Student: A histidine sits on a target loop at this site, near a proline and strands bearing both greasy and charged side chains. What are we working with?

Tutor: The target is elongation factor P from Campylobacter jejuni subsp. doylei, and the binder is a 66-residue minibinder. Every structure and binding effect here is a computed estimate, not a measurement.

Student: The target sequence is: MASYSMGDLKKGLKIEIDGIPFKIVEYQHVKPGKGPAFVRIKIKSFIDGKVLEKTFHAGDKCEAPNLEDKTMQYLYDDGENCQFMDTQTYEQVAISDDDVGEAKKWMLDGMMVDVLFHNGKAIGVEVPQVVELKIIETAPNFKGDTQGSNKKPATLETGAVVQIPFHVLEGEVIRVDTVRGEYIERANK

The starting binder is: QFKYDFDASTYLEIFYEARDRAFNRMKEIVGEDVDLGDIEIFNQYEDIHYEIVEQLEDEEYERRYQ

In silico complex, binder last:
């Protein structure tokens, strides 16, 4: 079982505490004027989504979770669960809409995503950080009162809403940063 | 389809750096008050942005494989 030292901790790292897998969502190295340095992290549980704060001192260790990633194809949402398939074995895995969570708004049928397994149980999904999605609805090129911002909301084919430049049109495919929820560029210029 | 097989974090750094550089170049061309609501300015900005993305992609490739 692998373990991490204080120097290994960074935003995005997955760790295990008392058998529960977490993701580090915030990281702060603290150097007080007197006394030893320590690390303060905020971690989000893969099991219940709760965010905790933990402090690590020099010499403290934490375990790497027994997590496996499998790249699988998203098939469809049956109303309660999202269905995924391993394209090599044709095995299907169901993950509840609650466990998929915010990733759902970036997932398009047929998209390859990483399904996360903890001790053989599928516990969540990670979408690619950059995805290409089609705009299905946006306003025409009418300028709003945006205080110098020339952006408008657009509804994407997955139902997600992002801000786009005024001159980007309905029907265009765009690249989106799924972490920030931000428009990057047109994909088919 | 990206020109190179870099990971997403590398490409996002390239995209955001190119956005900053493209906007600064537009300031040199049309002045400090860049209005991306003007279609000719927006199209020029987008062309410059794509050009800088390709430049930064090529530089990153050379950095890794020189």
């Amino acid at each position: 079982m692998a373990s991490y030292s204080m120097g290994d901790l960074k935003k995005g790292l997955k760790i295990e505490i008392d058998g529960i897998p977490f993701k580090i969502v915030e990281y702060q190295h603290v150097k007080p004027g007197k006394g030893p340095a320590f690390v303060r992290i905020k971690i989000k549980s893969f099991i219940d989504g709760k965010v905790l704060e933990k402090t690590f001192h020099a010499g403290d260790k934490c375990e790497a979770p027994n997590l496996e990633d499998k790249t699988m194809q998203y098939l469809y949402d049956d109303g309660e669960n999202c269905q995924f398939m391993d394209t090599q074995t044709y095995e299907q895995v169901a993950i509840s809409d609650d466990d998929v969570g915010e990733a759902k708004k970036w997932m398009l049928d047929g998209m390859m995503v990483d399904v996360l397994f903890h001790n053989g149980k599928a516990i969540g999904v990670e979408v690619p950080q950059v995805v290409e999605l089609k705009i299905i609805e946006t306003a025409p090129n009418f300028k709003g009162d945006t205080q110098g911002s020339n952006k408008k909301p657009a509804t994407l084919e997955t139902g997600a809403v992002v801000q786009i430049p005024f001159h980007v049109l309905e029907g265009e495919v765009i690249r989106v940063d799924t972490v920030r929820g931000e428009y990057i560029e047109r994909a088919n210029k | 389809q990206f020109k190179y097989d870099f990971d997403a974090s590398t490409y996002l750094e390239i995209f955001y750096e190119a956005r900053d550089r493209a906007f600064n170049r537009m300031k040199e061309i049309v002045g400090e008050d860049v209005d991306l609501g003007d279609i000719e300015i927006f199209n020029q900005y987008e062309d410059i942005h794509y050009e800088i993305v390709e430049q930064l992609e090529d530089e990153e490739y050379e950095r890794r494989y020189q």

How do they meet?

Tutor: The binder's first helix lies against the target's Val130, Asp177 and Ile184, and its second against Pro165, Glu185 and that histidine, His167. Every residue we number above 100 is the target's; the rest are the binder's.

Student: Is the design with R19L and F42M predicted to bind more strongly than the start?

Tutor: No, it appears far weaker, with no reliable pose. Arg19, on the first helix, forms a salt bridge with Glu182, though it lies near the like-charged Arg180. Phe42, on the second, packs against Pro165 and His167. Leucine removes the charge and methionine the ring, and either loss could matter.

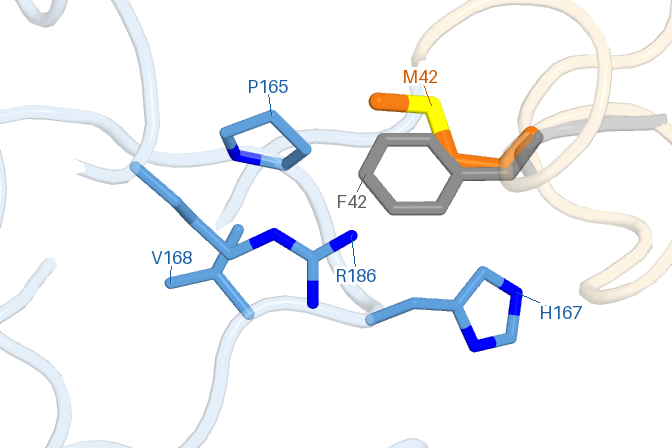
F42M overlaid on the earlier pose near Pro165 and His167, with the old side chain gray, the new one orange and target residues blue. Each close-up shows one of several predicted models, with close polar atoms joined by dashes; the text counts only contacts that most of the models share.

Student: If L36I and Y50F were made, would predicted binding suffer?

Tutor: Yes, severely, and no convincing complex emerges. Leu36, in the connecting loop, only grazes Asn150 and His167. Tyr50, on the second helix, rests on Glu185 and Lys189 and hydrogen-bonds to the Arg186 backbone. Phenylalanine lacks the hydroxyl, a plausible cost, though isoleucine's branching might also disturb the loop.

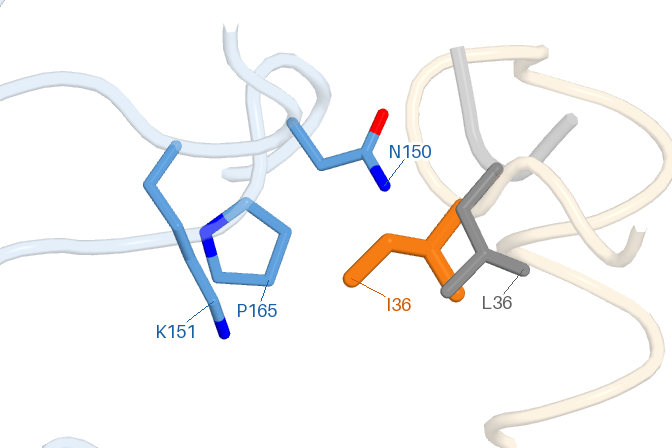
L36I beside the target's Asn150, Lys151 and Pro165.

Student: Would S9L with L12F change predicted binding relative to the current lead?

Tutor: Yes, it becomes much weaker, and the placement is uncertain. On the first helix, Ser9 just brushes Gln129, while Leu12 nestles among Gln129, Val130, Asp177 and Ile184. Both replacements add bulk, which may crowd that surface.

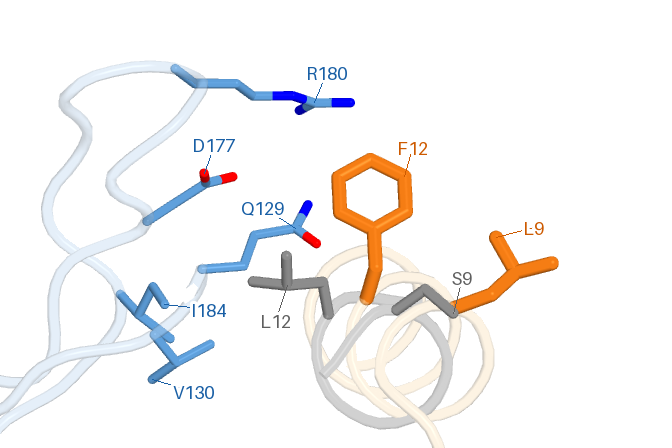
L12F and S9L overlaid on the earlier pose, near Gln129, Val130, Asp177 and Ile184.

Student: True or false: E13K, I39E and F42W together would boost predicted affinity.

Tutor: False; it falls sharply, leaving no trustworthy pose. Glu13, on the first helix, has no lasting target contact. Ile39, on the second, packs on His167 alongside Phe42. The design reverses one charge, adds another and enlarges a ring, so the cause is unclear.

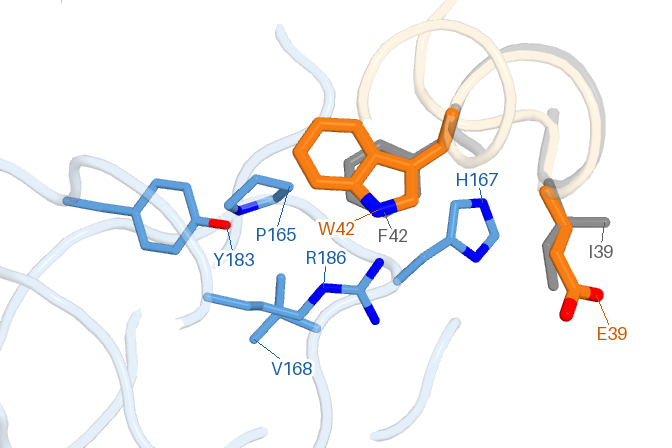
F42W and I39E overlaid on the earlier pose, near Pro165, His167 and Val168.

Student: Does the design with L12F and E46L lose or gain affinity in the predictions?

Tutor: It loses a great deal and does not dock convincingly. Glu46, on the second helix, forms a salt bridge with Arg186 that leucine cannot make. Phenylalanine may also be too large for Leu12's place.

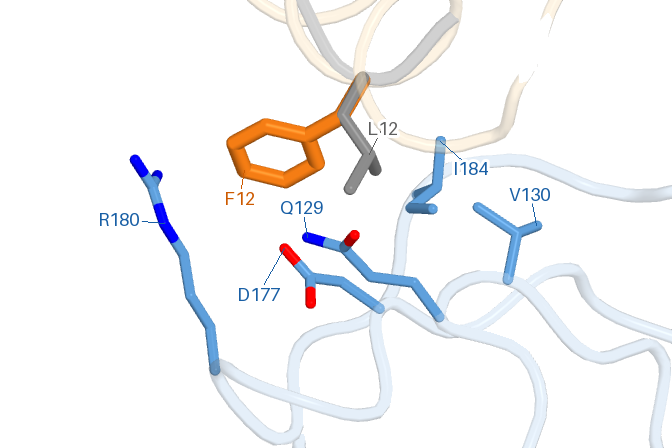
L12F overlaid on the earlier pose, among Val130, Asp177 and Ile184.

Student: Is the combination A8K, L12F and D35F expected to bind more strongly?

Tutor: No, far more weakly, with no dependable pose. Ala8, on the first helix, packs on Gln129, where lysine needs more room. The loop's Asp35 pairs with Lys143 and hydrogen-bonds to Asn150, and phenylalanine can do neither. L12F recurs in these losses, but never alone.

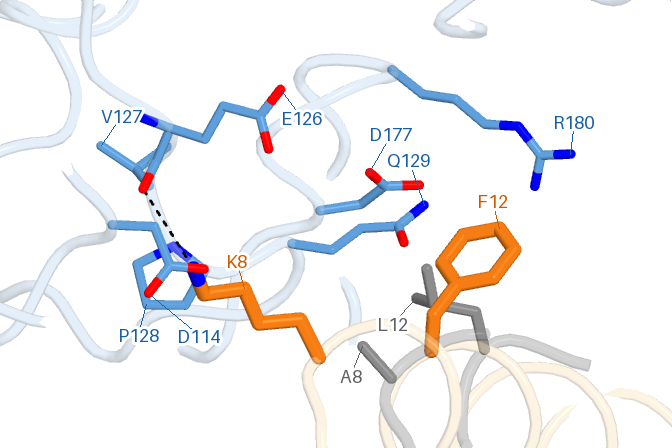
L12F and A8K near the target's Pro128, Gln129 and Asp177.

Student: If A8L, I39E and F42W were made, would modelled binding suffer?

Tutor: Yes, badly, and the binder's position is unresolved. Leucine adds bulk where Ala8 meets Gln129, while the other replacements alter the packing on His167. Either region could be responsible.

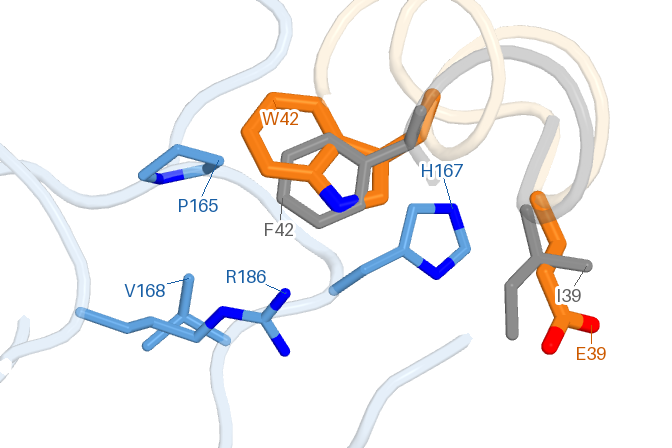
F42W and I39E beside Pro165, His167 and Arg186.

Student: Would A8L, D35N and F42H leave predicted binding any different?

Tutor: Yes, much weaker, again without a credible pose. Besides enlarging position 8, this removes the charge Asp35 offers Lys143 and puts a smaller, more polar ring by Pro165. Their effects cannot be separated.

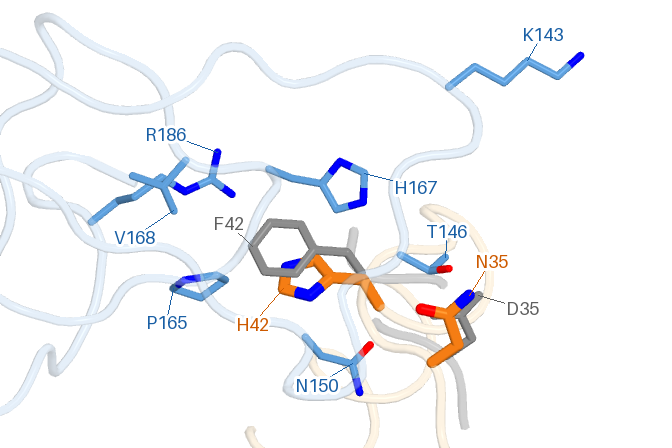
F42H and D35N with the target's Lys143, Asn150, Pro165 and His167.

Student: True or false: A8G with F15M would raise predicted affinity.

Tutor: True, it goes up, and this becomes the current lead. Where Ala8 packed on Gln129, glycine only skims Gln129 and Val130. Phe15, on the first helix, lay against Ile184 and Glu185; methionine lies against Ile184 and Arg175. Less bulk and a flexible side chain may let the helix settle better, though neither replacement earns the credit alone.

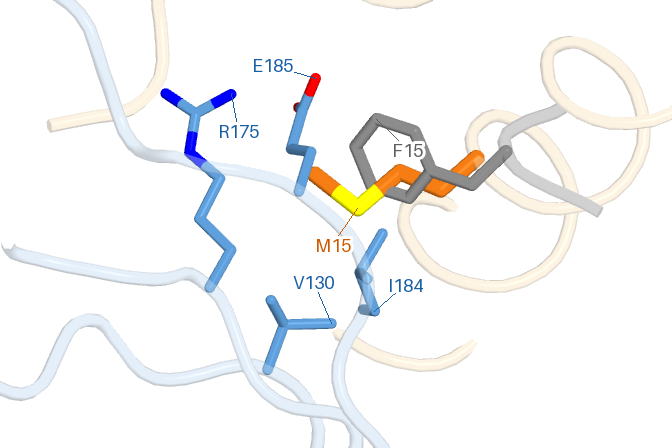
F15M among the target's Val130, Arg175, Ile184 and Glu185.

Student: From that lead, do F23M, I39E and F42W lose or gain predicted affinity?

Tutor: Neither, so the lead stands. Position 23, on the first helix, has no steady target contact either way. Glu39 packs on His167 as isoleucine did. Trp42 keeps Pro165 and His167 but gives up the contacts Phe42 makes with Val168 and Arg186 in this lead. Elsewhere, Tyr11 gains packing on Val130 and Ile184 and a hydrogen bond to Glu185, while Phe2 leaves Val130 and Arg175 and Glu46 loses its hydrogen bond to Tyr183. These shifts may cancel.

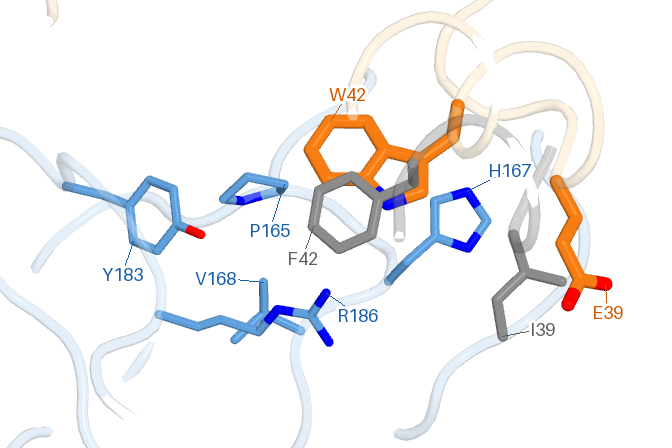
F42W and I39E near Pro165, His167, Val168 and Arg186.

Student: Is the design with S9K, L12K and E46D predicted to bind more strongly?

Tutor: No, it appears far weaker, with no settled pose. Lysines replace Ser9, at the edge of Gln129, and Leu12, whose packing on Val130 probably suits an uncharged side chain. The shorter aspartate may also miss Glu46's partners, Tyr183 and Arg186.

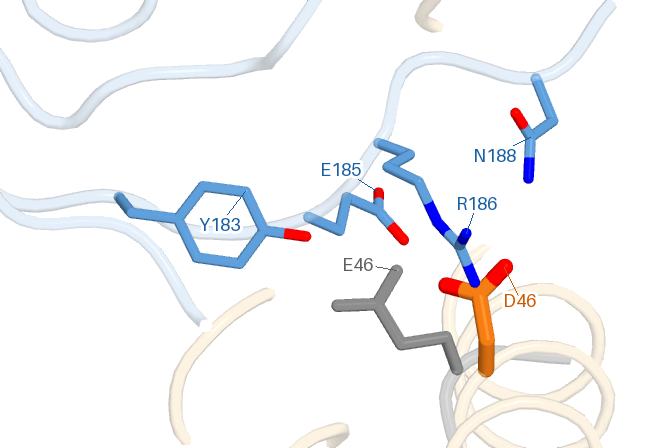
E46D overlaid on the earlier pose, near Tyr183 and Arg186.

Student: If I39E, F42W and H49R were made, would predicted binding suffer?

Tutor: No, it would improve, making this the current lead. His49, on the second helix, packed on and hydrogen-bonded to Glu185; arginine forms a salt bridge with it. Glu39 now only grazes His167, and Trp42 packs on Pro165 and His167. Tyr11 again engages Val130, Ile184 and Glu185, while Phe2 leaves Val130 and Glu46 loses both partners. Since the same replacements at 39 and 42 merely broke even alongside F23M, the new charge pair is the likeliest source of the gain.

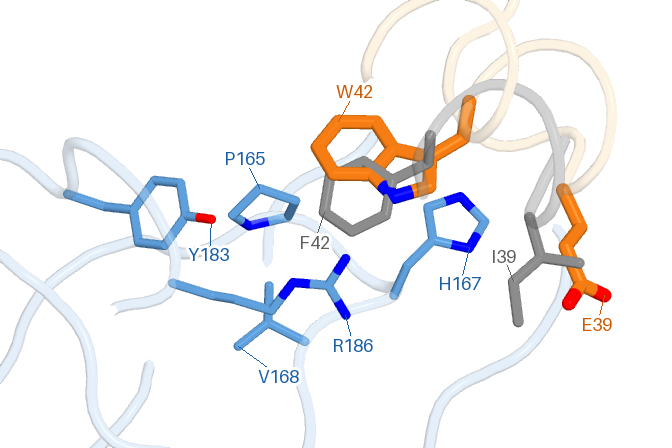
F42W and I39E with the target's Pro165, His167 and Tyr183.

Student: Would Q1M, R49F and I52L make any difference to predicted binding?

Tutor: Yes, it is far weaker, and no firm pose remains. Gln1, at the binder's tip, hardly reaches Arg175, and Ile52, on the second helix, has no steady target contact. That points to R49F, which removes the salt bridge to Glu185, though it is not isolated.

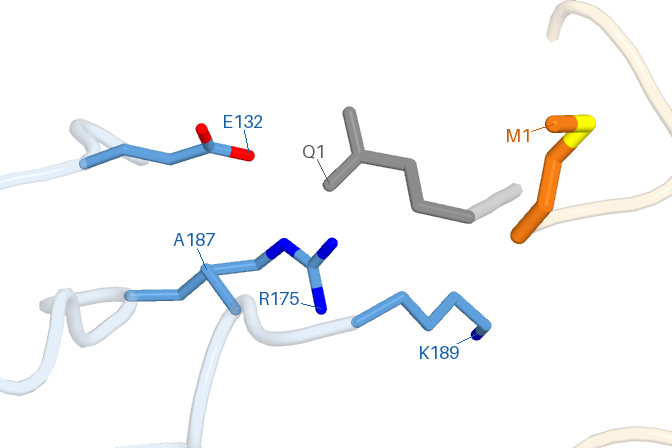
Q1M overlaid on the earlier pose, near Glu132 and Arg175.

Student: True or false: G8A with W42F would boost computed affinity.

Tutor: False; it goes down. Alanine skims Gln129 and Val130 as glycine does, and phenylalanine packs on Pro165 and His167 as tryptophan does, so their own contacts explain little. Elsewhere, Leu36 gains packing on Asn150 and Glu39 on His167, but Tyr16 leaves Ile184 and the Leu36 backbone loses its hydrogen bond to His167. The binder may sit slightly differently.

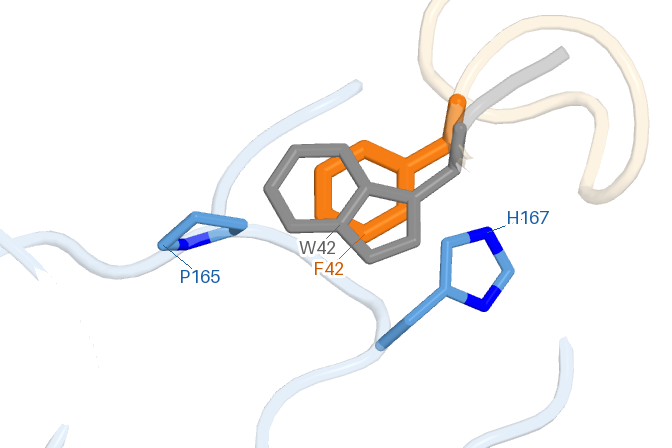
W42F against the target's Pro165 and His167.

Student: Do L12G and E39Q lose or gain predicted affinity?

Tutor: They lose heavily, with no reliable docking. Glu39 only brushes His167, and glutamine is similar in size. Glycine, however, strips away Leu12's packing on Val130, Asp177 and Ile184 and can loosen a helix, making it the likelier cause.

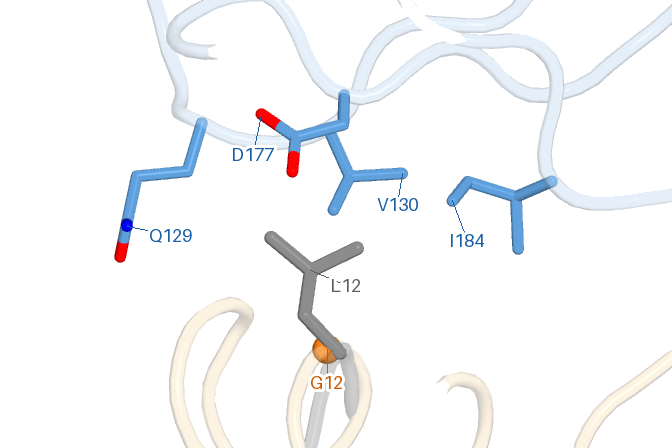
L12G overlaid on the earlier pose, near Val130, Asp177 and Ile184.

Student: Is the design with D35Q and E46D expected to bind more strongly?

Tutor: No, it appears much weaker and finds no clear pose. In this lead, Asp35 scarcely meets Asn150 and Glu46 has no steady target partner, so the contacts do not explain the drop.

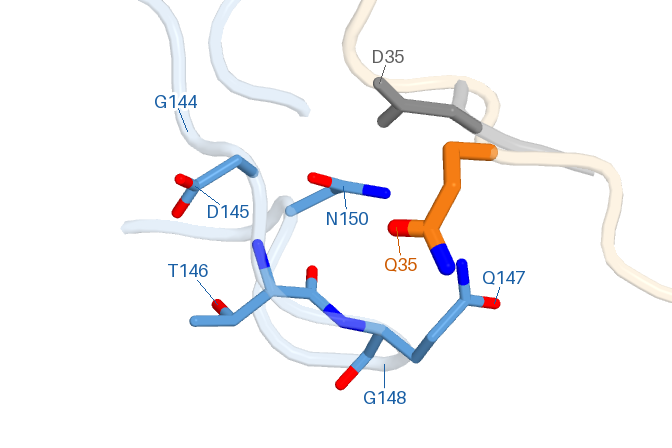
D35Q overlaid on the earlier pose, near Thr146, Gln147 and Asn150.

Student: Which design comes out best overall?

Tutor: The one carrying A8G, F15M, I39E, F42W and H49R. It is predicted to bind far better than the start, with a confidently modelled interface.

Its sequence is: QFKYDFDGSTYLEIMYEARDRAFNRMKEIVGEDVDLGDEEIWNQYEDIRYEIVEQLEDEEYERRYQ

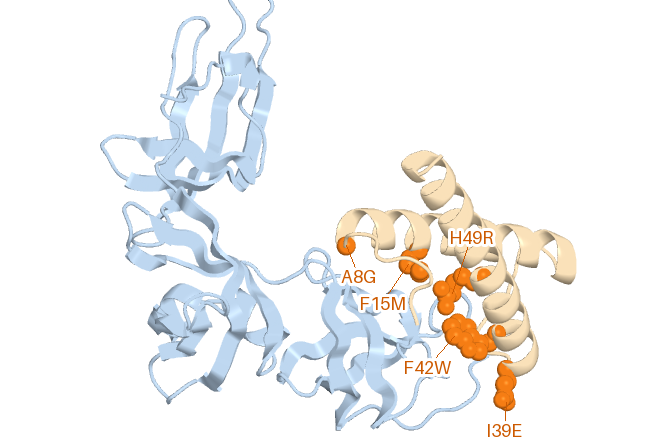
The final complex, with the target pale blue, the binder pale orange and side chains that differ from the start as orange spheres.

Student: So what does this target want from a binder?

Tutor: The predictions favor hydrophobic packing around the target's Val130 and Ile184, supplied by Tyr11, Leu12, Met15 and Tyr16, with little bulk at position 8. Polar partners surround that patch: Tyr11 hydrogen-bonds to Glu185 and Tyr16 to Asp177, while Arg19 and Arg49 form salt bridges with Glu182 and Glu185. At His167, they favor a large aromatic, Trp42, that also covers Pro165, along with backbone hydrogen bonds from the loop's Leu36 and Gly37.

They disfavor designs that enlarge, charge or remove the Leu12 side chain, put a long side chain at 8, or swap either of those arginines for a hydrophobic residue. Changes at Asp35 and Glu46 also accompany predicted losses. Because every replacement comes with others, these are leanings rather than isolated effects.